# Varying a nanobody against a Termititenax response regulator

The target is a two-component system response regulator from Termititenax, possibly just one domain of it: MAHKIFIIDDEKSILFLSKAILVTAGYSVSTESDSTRAYQAVLNAKPDLILMDIAMPEVNGIELARNIRANPTLKDTHIFALTGMPELINEHNRIYFEKIIIKPFHMDSLLAELKNFFAGQIVAAYAEKK

The starting binder is a nanobody: QVKLQESGGGLVQPGESLTLSCAVSVRTFSIDDWGWYRQAPGKQREMVASIFSRGETHYLDSVKGRFTVSRDNTKNTVKLQMNSLKPEDTAIYYCNAATQPDVIITFYWGQGTQVTVSS

Modelled complex:
Amino acid sequence: MAHKIFIIDDEKSILFLSKAILVTAGYSVSTESDSTRAYQAVLNAKPDLILMDIAMPEVNGIELARNIRANPTLKDTHIFALTGMPELINEHNRIYFEKIIIKPFHMDSLLAELKNFFAGQIVAAYAEKK
Amino acid sequence: QVKLQESGGGLVQPGESLTLSCAVSVRTFSIDDWGWYRQAPGKQREMVASIFSRGETHYLDSVKGRFTVSRDNTKNTVKLQMNSLKPEDTAIYYCNAATQPDVIITFYWGQGTQVTVSS
Repeated sequence: MAHKIFIIDDEKSILFLSKAILVTAGYSVSTESDSTRAYQAVLNAKPDLILMDIAMPEVNGIELARNIRANPTLKDTHIFALTGMPELINEHNRIYFEKIIIKPFHMDSLLAELKNFFAGQIVAAYAEKK
Repeated sequence: QVKLQESGGGLVQPGESLTLSCAVSVRTFSIDDWGWYRQAPGKQREMVASIFSRGETHYLDSVKGRFTVSRDNTKNTVKLQMNSLKPEDTAIYYCNAATQPDVIITFYWGQGTQVTVSS
């Protein structure tokens, strides 16, 4: 089964390009450009990982991430911040995110990080059973 | 592969002290920031203390003056000295570390250590 990635960003060109590259790499990809619809879209998709822009109009990514973390049906969903404003994630709200990927970035770097992350999830799950 | 291991938790009476320690399993990584977080039953995880690479520290208001965070960059460890413990300090305490290579900041979390202050 392909890993399910959900990309949330108000810039539609970023969504289109990122989706195309991640689908070619073998991921199942959904996108949402409207921050006011993103929470329900995530709840419907139940992705393995969200790539989330933080500085979005209407609903910012910090509040969205907090709401996602508060929902137990999404307890297994991971969140990477994918943002040009990393300073919005501080010591108080970093609890919602596994990583910050700072824009601009090379897609090869994102692909490598995703590969390592999902490989590390397999190792961590095995270690918890011991 | 990177794991944080907390130690030093336990059951204490009000007014007593504990020292929490945390170490990283791989000593070749440079840690930019360390933090201590706690989570009481039914509550969200919250920052208790943080210490940055240049030595700056930040504290949760309710623990200021009672808790002291420190780091040892040679050993890649962080400690939390908890004095004058109160029942409301009861929680699972988590070690957190942040690395910031070029464009990716990764947050690492320990498994947690229980601190219980009897009421």

The site spans the target's strand from Lys99 to Ile102, the helical residues Arg94, Ile95 and Tyr96, and nearby loops that include Glu91. The binder's CDR3 pairs with this strand and the preceding Glu98 through the backbones of Val103, Ile105 and Phe107. Binder Asp33 and Asn96 engage target Arg94, binder His58 meets target Glu91, and the framework rests against target Ile95.

Structures and binding changes alike come from computational prediction, with nothing measured at the bench. Numbering runs sequentially along each chain and follows no antibody scheme. Changes are always to the binder, and each candidate is compared with the reference, the best design so far.

## Asp50, Gln96 and Leu106

Aspartate in place of Ser50, glutamine in place of Asn96 and leucine in place of Thr106 are predicted to diminish binding sharply. No reliable pose emerges, so the reasons are inferred. Leucine cannot make the threonine's hydrogen bond to target Lys99, glutamine may be too long to copy the asparagine's bond to target Arg94, and aspartate brings negative charge near target Glu91.

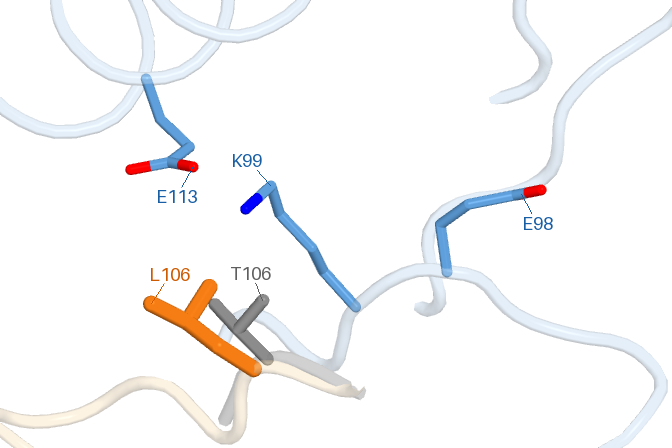
Leucine (orange) in place of Thr106 (gray), laid onto the earlier pose, with target Glu98, Lys99 and Glu113 (blue). Here and below, any dashes link polar atoms that lie close in one sampled model; a bond that most other predictions lack is treated as absent in the text.

## Arg50, Ser106 and Leu107

With arginine in place of Ser50, serine in place of Thr106 and leucine in place of Phe107, predicted binding diminishes. Arg50 lies against target Glu91 but also crowds the like charge of target Arg94, which loses its contacts with binder Tyr37 and Asn96. Ser106 keeps the hydrogen bond to target Lys99 without the packing, and Leu107 falls short of target Ile89. Repulsion and thinner packing may both contribute.

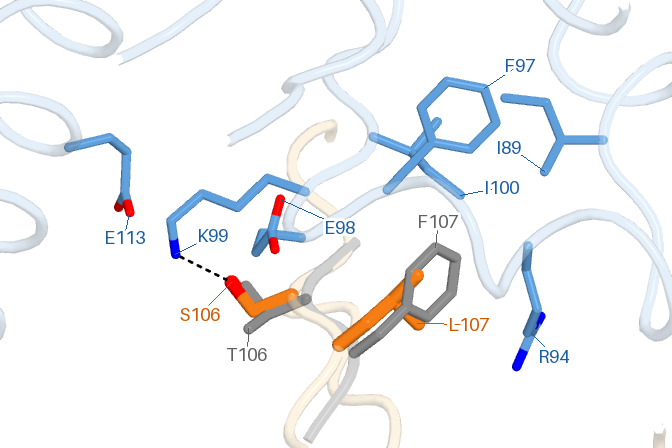
Leucine in place of Phe107 and serine in place of Thr106, with target residues including Ile89, Arg94 and Lys99.

## Pro50, Tyr102 and Thr107

This candidate has proline in place of Ser50, tyrosine in place of Asp102 and threonine in place of Phe107, and is predicted to diminish binding greatly. Its placement is uncertain. Threonine is probably too small for the space the ring fills among target Ile89, Arg94, Phe97 and Ile100, and proline may distort the binder's strand at CDR2.

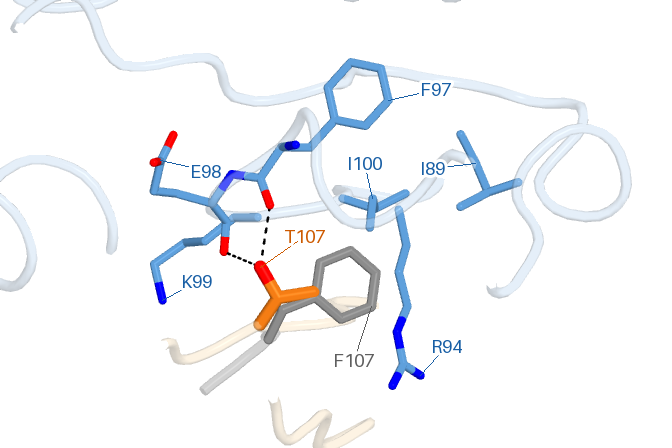
Threonine in place of Phe107, with target Ile89, Arg94, Phe97 and Ile100 among the residues drawn.

## Lys50, Gln98 and Ala105

Lysine in place of Ser50, glutamine in place of Ala98 and alanine in place of Ile105 are expected to diminish binding severely. There is no trustworthy pose to inspect. Alanine can still pair through its backbone, but lacks the bulk that covers target Ile100 and Ile102. The other changes put long side chains where small ones only graze target Glu91 and Arg94.

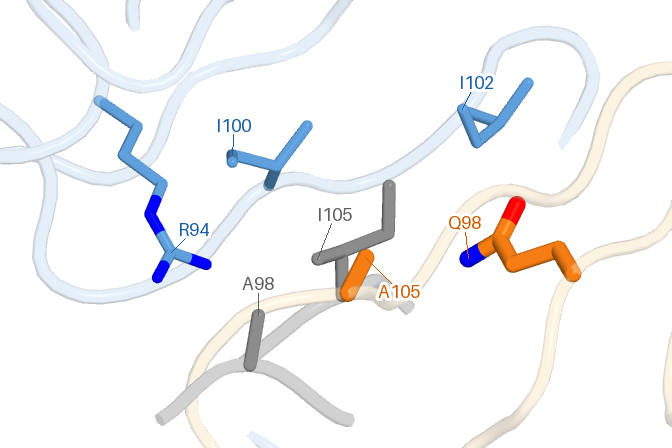
Alanine in place of Ile105 and glutamine in place of Ala98, with target Arg94, Ile100 and Ile102.

## Thr103, Asp105 and Gln107

Given threonine in place of Val103, aspartate in place of Ile105 and glutamine in place of Phe107, predicted binding diminishes steeply. The complex has no dependable geometry. The changes make the pairing face of CDR3 polar, and burying such groups against target Ile100 and Ile102 would probably cost them their water with little in return.

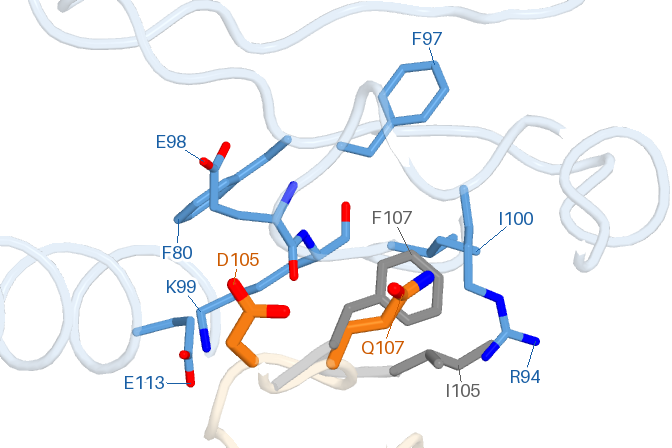
Glutamine in place of Phe107 and aspartate in place of Ile105, laid onto the earlier pose, with target residues including Arg94, Phe97 and Ile100.

## Asn102, Ile103 and Val106

Asparagine in place of Asp102, isoleucine in place of Val103 and valine in place of Thr106 are predicted to diminish binding. Asn102 makes no lasting contact, while Ile103 keeps its backbone bond to target Ile102 and adds packing on target Phe105. Val106 still leans on target Lys99 but has no hydroxyl to bond with it, a loss that may outweigh the added packing.

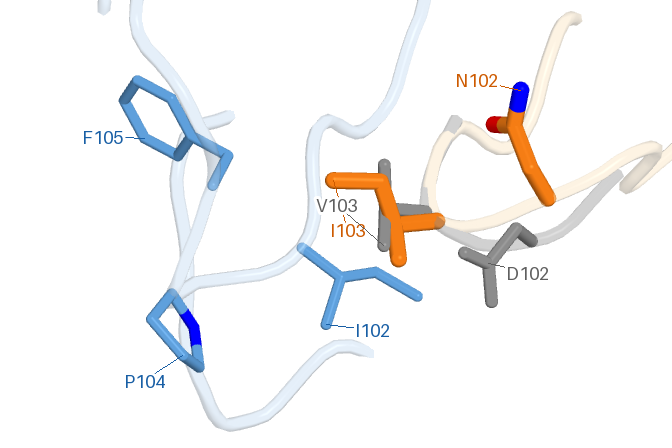
Isoleucine in place of Val103 and asparagine in place of Asp102, with target Ile102, Pro104 and Phe105.

## Leu52, Ser96 and Ile107

The next candidate carries leucine in place of Phe52, serine in place of Asn96 and isoleucine in place of Phe107, and is predicted to diminish binding heavily. No pose is convincing. Phe52 only brushes target Glu91, so suspicion falls on the others: serine may not reach target Arg94, and branched isoleucine is a poor copy of a flat ring.

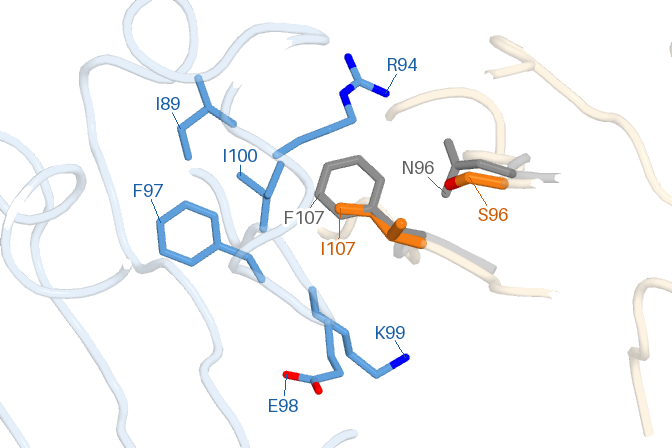
Isoleucine in place of Phe107 and serine in place of Asn96, with target residues including Ile89, Arg94 and Phe97.

## Ala50, Phe102 and Leu107

Alanine in place of Ser50, phenylalanine in place of Asp102 and leucine in place of Phe107 are predicted to diminish binding markedly. The binder finds no settled position. An earlier candidate with Leu107 kept its pose, so the accompanying changes probably matter too, perhaps through the bulky ring at 102.

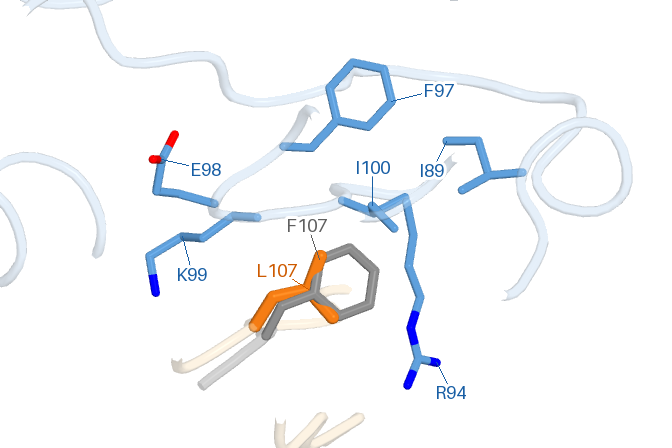
Leucine in place of Phe107, with target Ile89, Arg94, Phe97 and Ile100 among the residues drawn.

## Arg53, Val99 and Gly102

Arginine in place of Ser53, valine in place of Thr99 and glycine in place of Asp102 are predicted to boost binding. None of the new residues holds a contact with the target, although Asp102 had grazed target Ile102. Elsewhere, binder Ser50 now packs against target Glu91 and binder Ile104 against target Ile101. Glycine may let CDR3 turn more easily, but its share cannot be separated. This candidate becomes the reference.

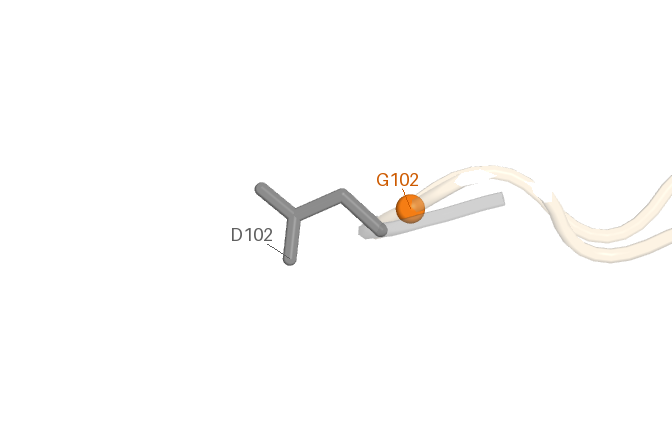
Glycine in place of Asp102, with no target residue near enough to draw.

## Thr50, Val52 and Val58

With threonine in place of Ser50, valine in place of Phe52 and valine in place of His58, predicted binding diminishes. Thr50 preserves the packing on target Glu91, but Val52 loses touch with it and Val58 hardly reaches it. The loss of the histidine's hydrogen bond and packing with that glutamate is the likeliest cost, despite new contact between binder Gln44 and target Ile95.

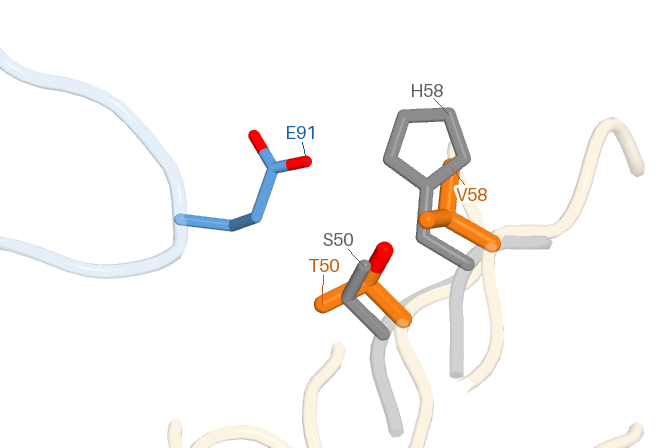
Valine in place of His58 and threonine in place of Ser50, with target Glu91.

## Leu29, Thr30 and Gly54

Leucine in place of Phe29, threonine in place of Ser30 and glycine in place of Arg54 are predicted to boost binding. These CDR1 and CDR2 positions have no stable target contact before or after, so the contacts offer no explanation. All the changes carry forward into the new reference.

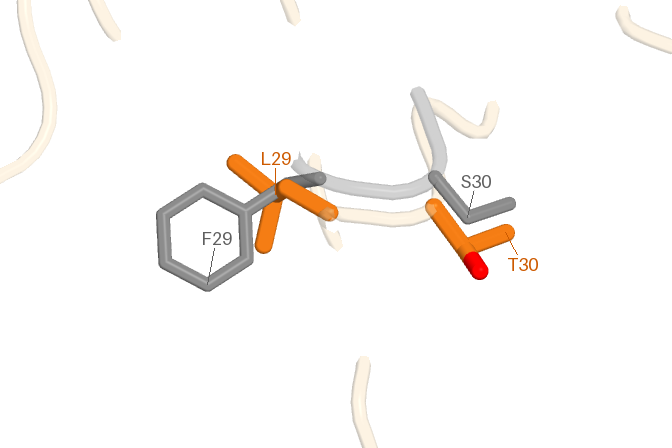
Leucine in place of Phe29 and threonine in place of Ser30, with no target residue within drawing range.

## Asn33, Leu58 and Asp100

This candidate, with asparagine in place of Asp33, leucine in place of His58 and aspartate in place of Gln100, is predicted to diminish binding substantially. The salt bridge to target Arg94 becomes a neutral hydrogen bond, and Leu58 touches target Glu91 without bonding to it. Asp100 loses a faint contact with target Ile102. Binder Tyr37 gains a hydrogen bond to the arginine, but this apparently cannot offset poorer partners for the target's charges.

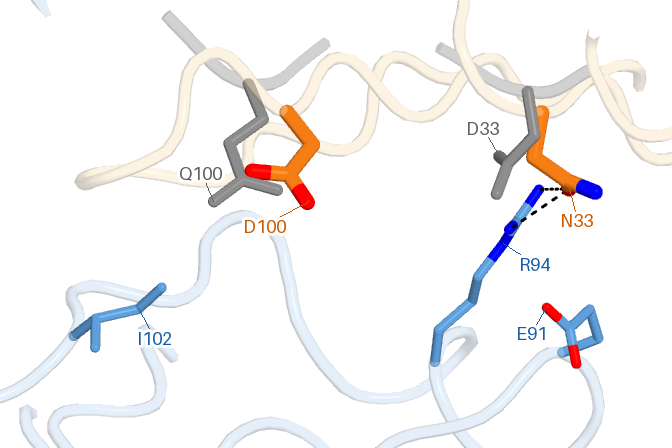
Asparagine in place of Asp33 and aspartate in place of Gln100, with target Glu91, Arg94 and Ile102.

## Gln33, Arg52 and Trp96

Glutamine in place of Asp33, arginine in place of Phe52 and tryptophan in place of Asn96 are expected to diminish binding drastically. Target Arg94 loses both its salt bridge and the asparagine's hydrogen bond, with Gln33 scarcely touching it and Trp96 only packing there. Arg52 finds no partner. Binder Phe107 also slips off target Ile89 and Phe97, possibly displaced by the tryptophan.

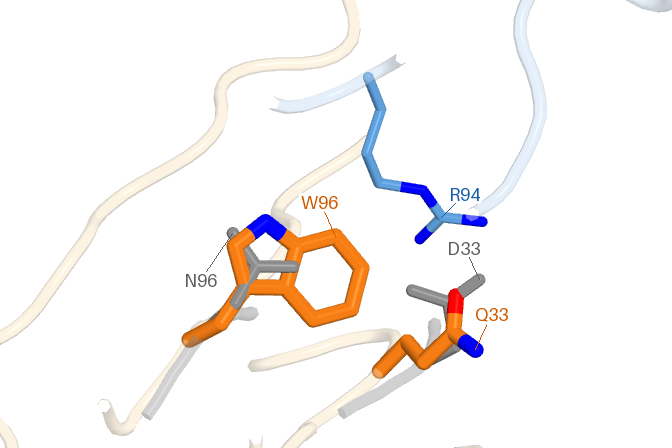
Tryptophan in place of Asn96 and glutamine in place of Asp33, with target Arg94.

## Tyr33, Gln98 and Gln107

With tyrosine in place of Asp33, glutamine in place of Ala98 and glutamine in place of Phe107, predicted binding diminishes sharply. New hydrogen bonds join Tyr33 to target Glu91, Gln98 to target Arg94, and Gln107 to the target backbone at Arg94 and Phe97. However, the salt bridge, binder Asn96's bond, the ring's packing and the backbone pairing with target Glu98 all disappear. Neutral polar contacts seem a poor exchange for these.

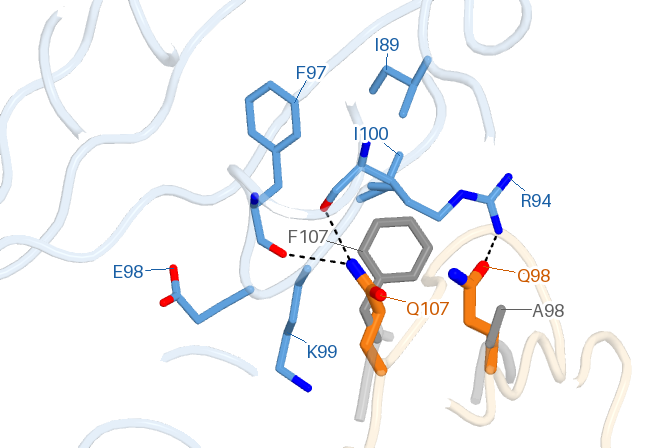
Glutamine in place of both Phe107 and Ala98, with target residues including Arg94, Phe97 and Glu98.

## Gln33, Ile52 and Ile107

Glutamine in place of Asp33, isoleucine in place of Phe52 and isoleucine in place of Phe107 are predicted to diminish binding greatly. Here Gln33 does hydrogen-bond to target Arg94, though without a charge, and Ile52 stays clear of the target. Ile107 holds on to target Glu98 but misses Ile89, Arg94, Phe97 and Ile100, suggesting that hydrophobicity without the ring's shape is insufficient.

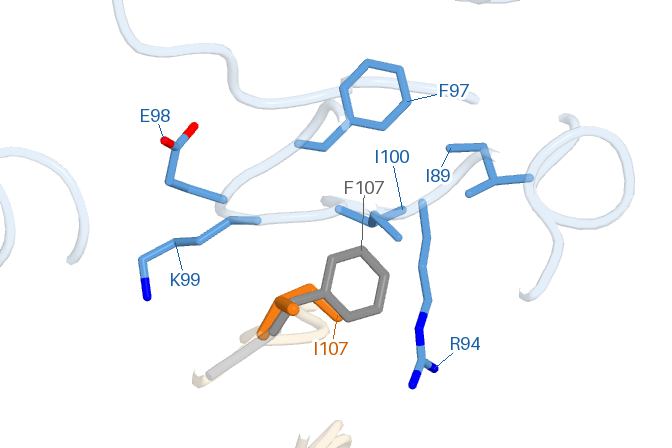
Isoleucine in place of Phe107, with target residues including Ile89, Phe97, Glu98 and Ile100.

## Val104, Tyr105 and Arg107

Valine in place of Ile104, tyrosine in place of Ile105 and arginine in place of Phe107 are predicted to diminish binding severely. No credible pose results. Arginine would put positive charge in a largely nonpolar spot beside target Arg94. Tyrosine may be too large to lie on target Ile100 and Ile102, and valine offers less surface to target Ile101 and Glu113.

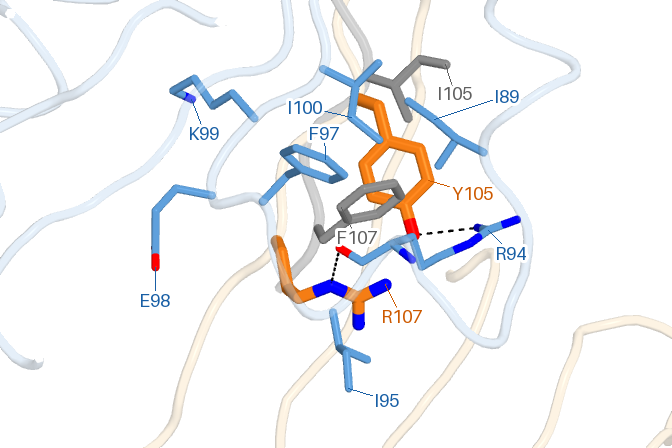
Arginine in place of Phe107 and tyrosine in place of Ile105, with target residues including Arg94, Phe97 and Ile100.

## Tyr28, Leu32 and Asp101

Tyrosine in place of Thr28, leucine in place of Asp32 and aspartate in place of Pro101 are predicted to boost binding. Neither the old nor the new residues maintain contact with the target. An effect on the shape of CDR1 or CDR3 is possible, but the contacts leave the gain unexplained. These changes are kept.

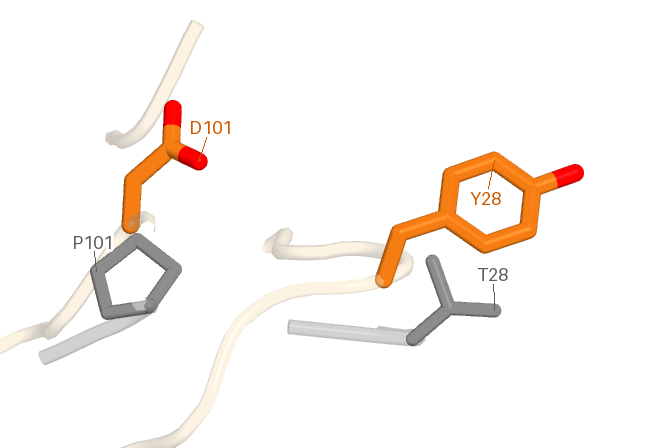
Tyrosine in place of Thr28 and aspartate in place of Pro101, with the old binder laid onto the new pose and no target residue near enough to draw.

## The resulting design

The best design overall is this last candidate: QVKLQESGGGLVQPGESLTLSCAVSVRYLTILDWGWYRQAPGKQREMVASIFRGGETHYLDSVKGRFTVSRDNTKNTVKLQMNSLKPEDTAIYYCNAAVQDGVIITFYWGQGTQVTVSS

It carries Tyr28, Leu29, Thr30, Leu32, Arg53, Gly54, Val99, Asp101 and Gly102. Its interface is modelled with confidence, and it is predicted to bind far better than the starting nanobody.

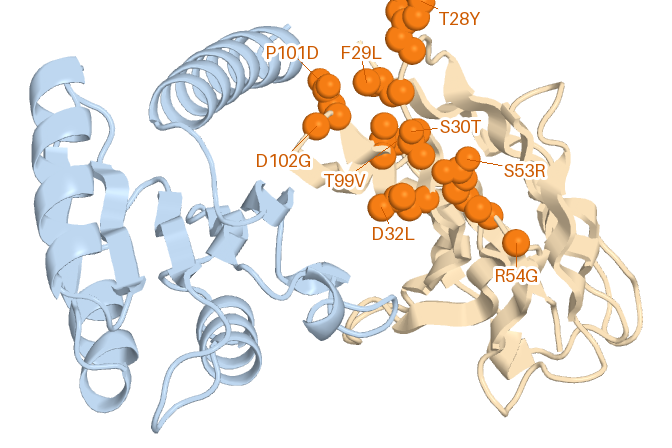
The whole final complex, with the target in pale blue, the binder in pale orange and the side chains that differ from the start as orange spheres.

## What this target wants

The predictions favor a CDR3 that pairs with the target's backbone at Glu98, Ile100 and Ile102. On the binder, they favor a branched hydrophobic side chain like Ile105 over the target's isoleucines, a hydroxyl like Thr106's for target Lys99, and the aromatic Phe107 among target Ile89, Arg94, Phe97 and Ile100.

Target Arg94 appears to want a negative charge at binder position 33 and a short amide at 96. Target Glu91 is best served by a hydrogen-bonding His58 and a small Ser50. Binder Tyr37, Gln44, Met47 and Trp109 cover the target's Glu91 to Tyr96 stretch, but are never varied.

The predictions disfavor removing the ring at 107, neutralizing Asp33, making the pairing face of CDR3 polar and putting positive charge near target Arg94. Because changes always come in groups, each preference is an inference. Every predicted gain comes from loop positions with little or no target contact, while the residues that carry the interface stay intact.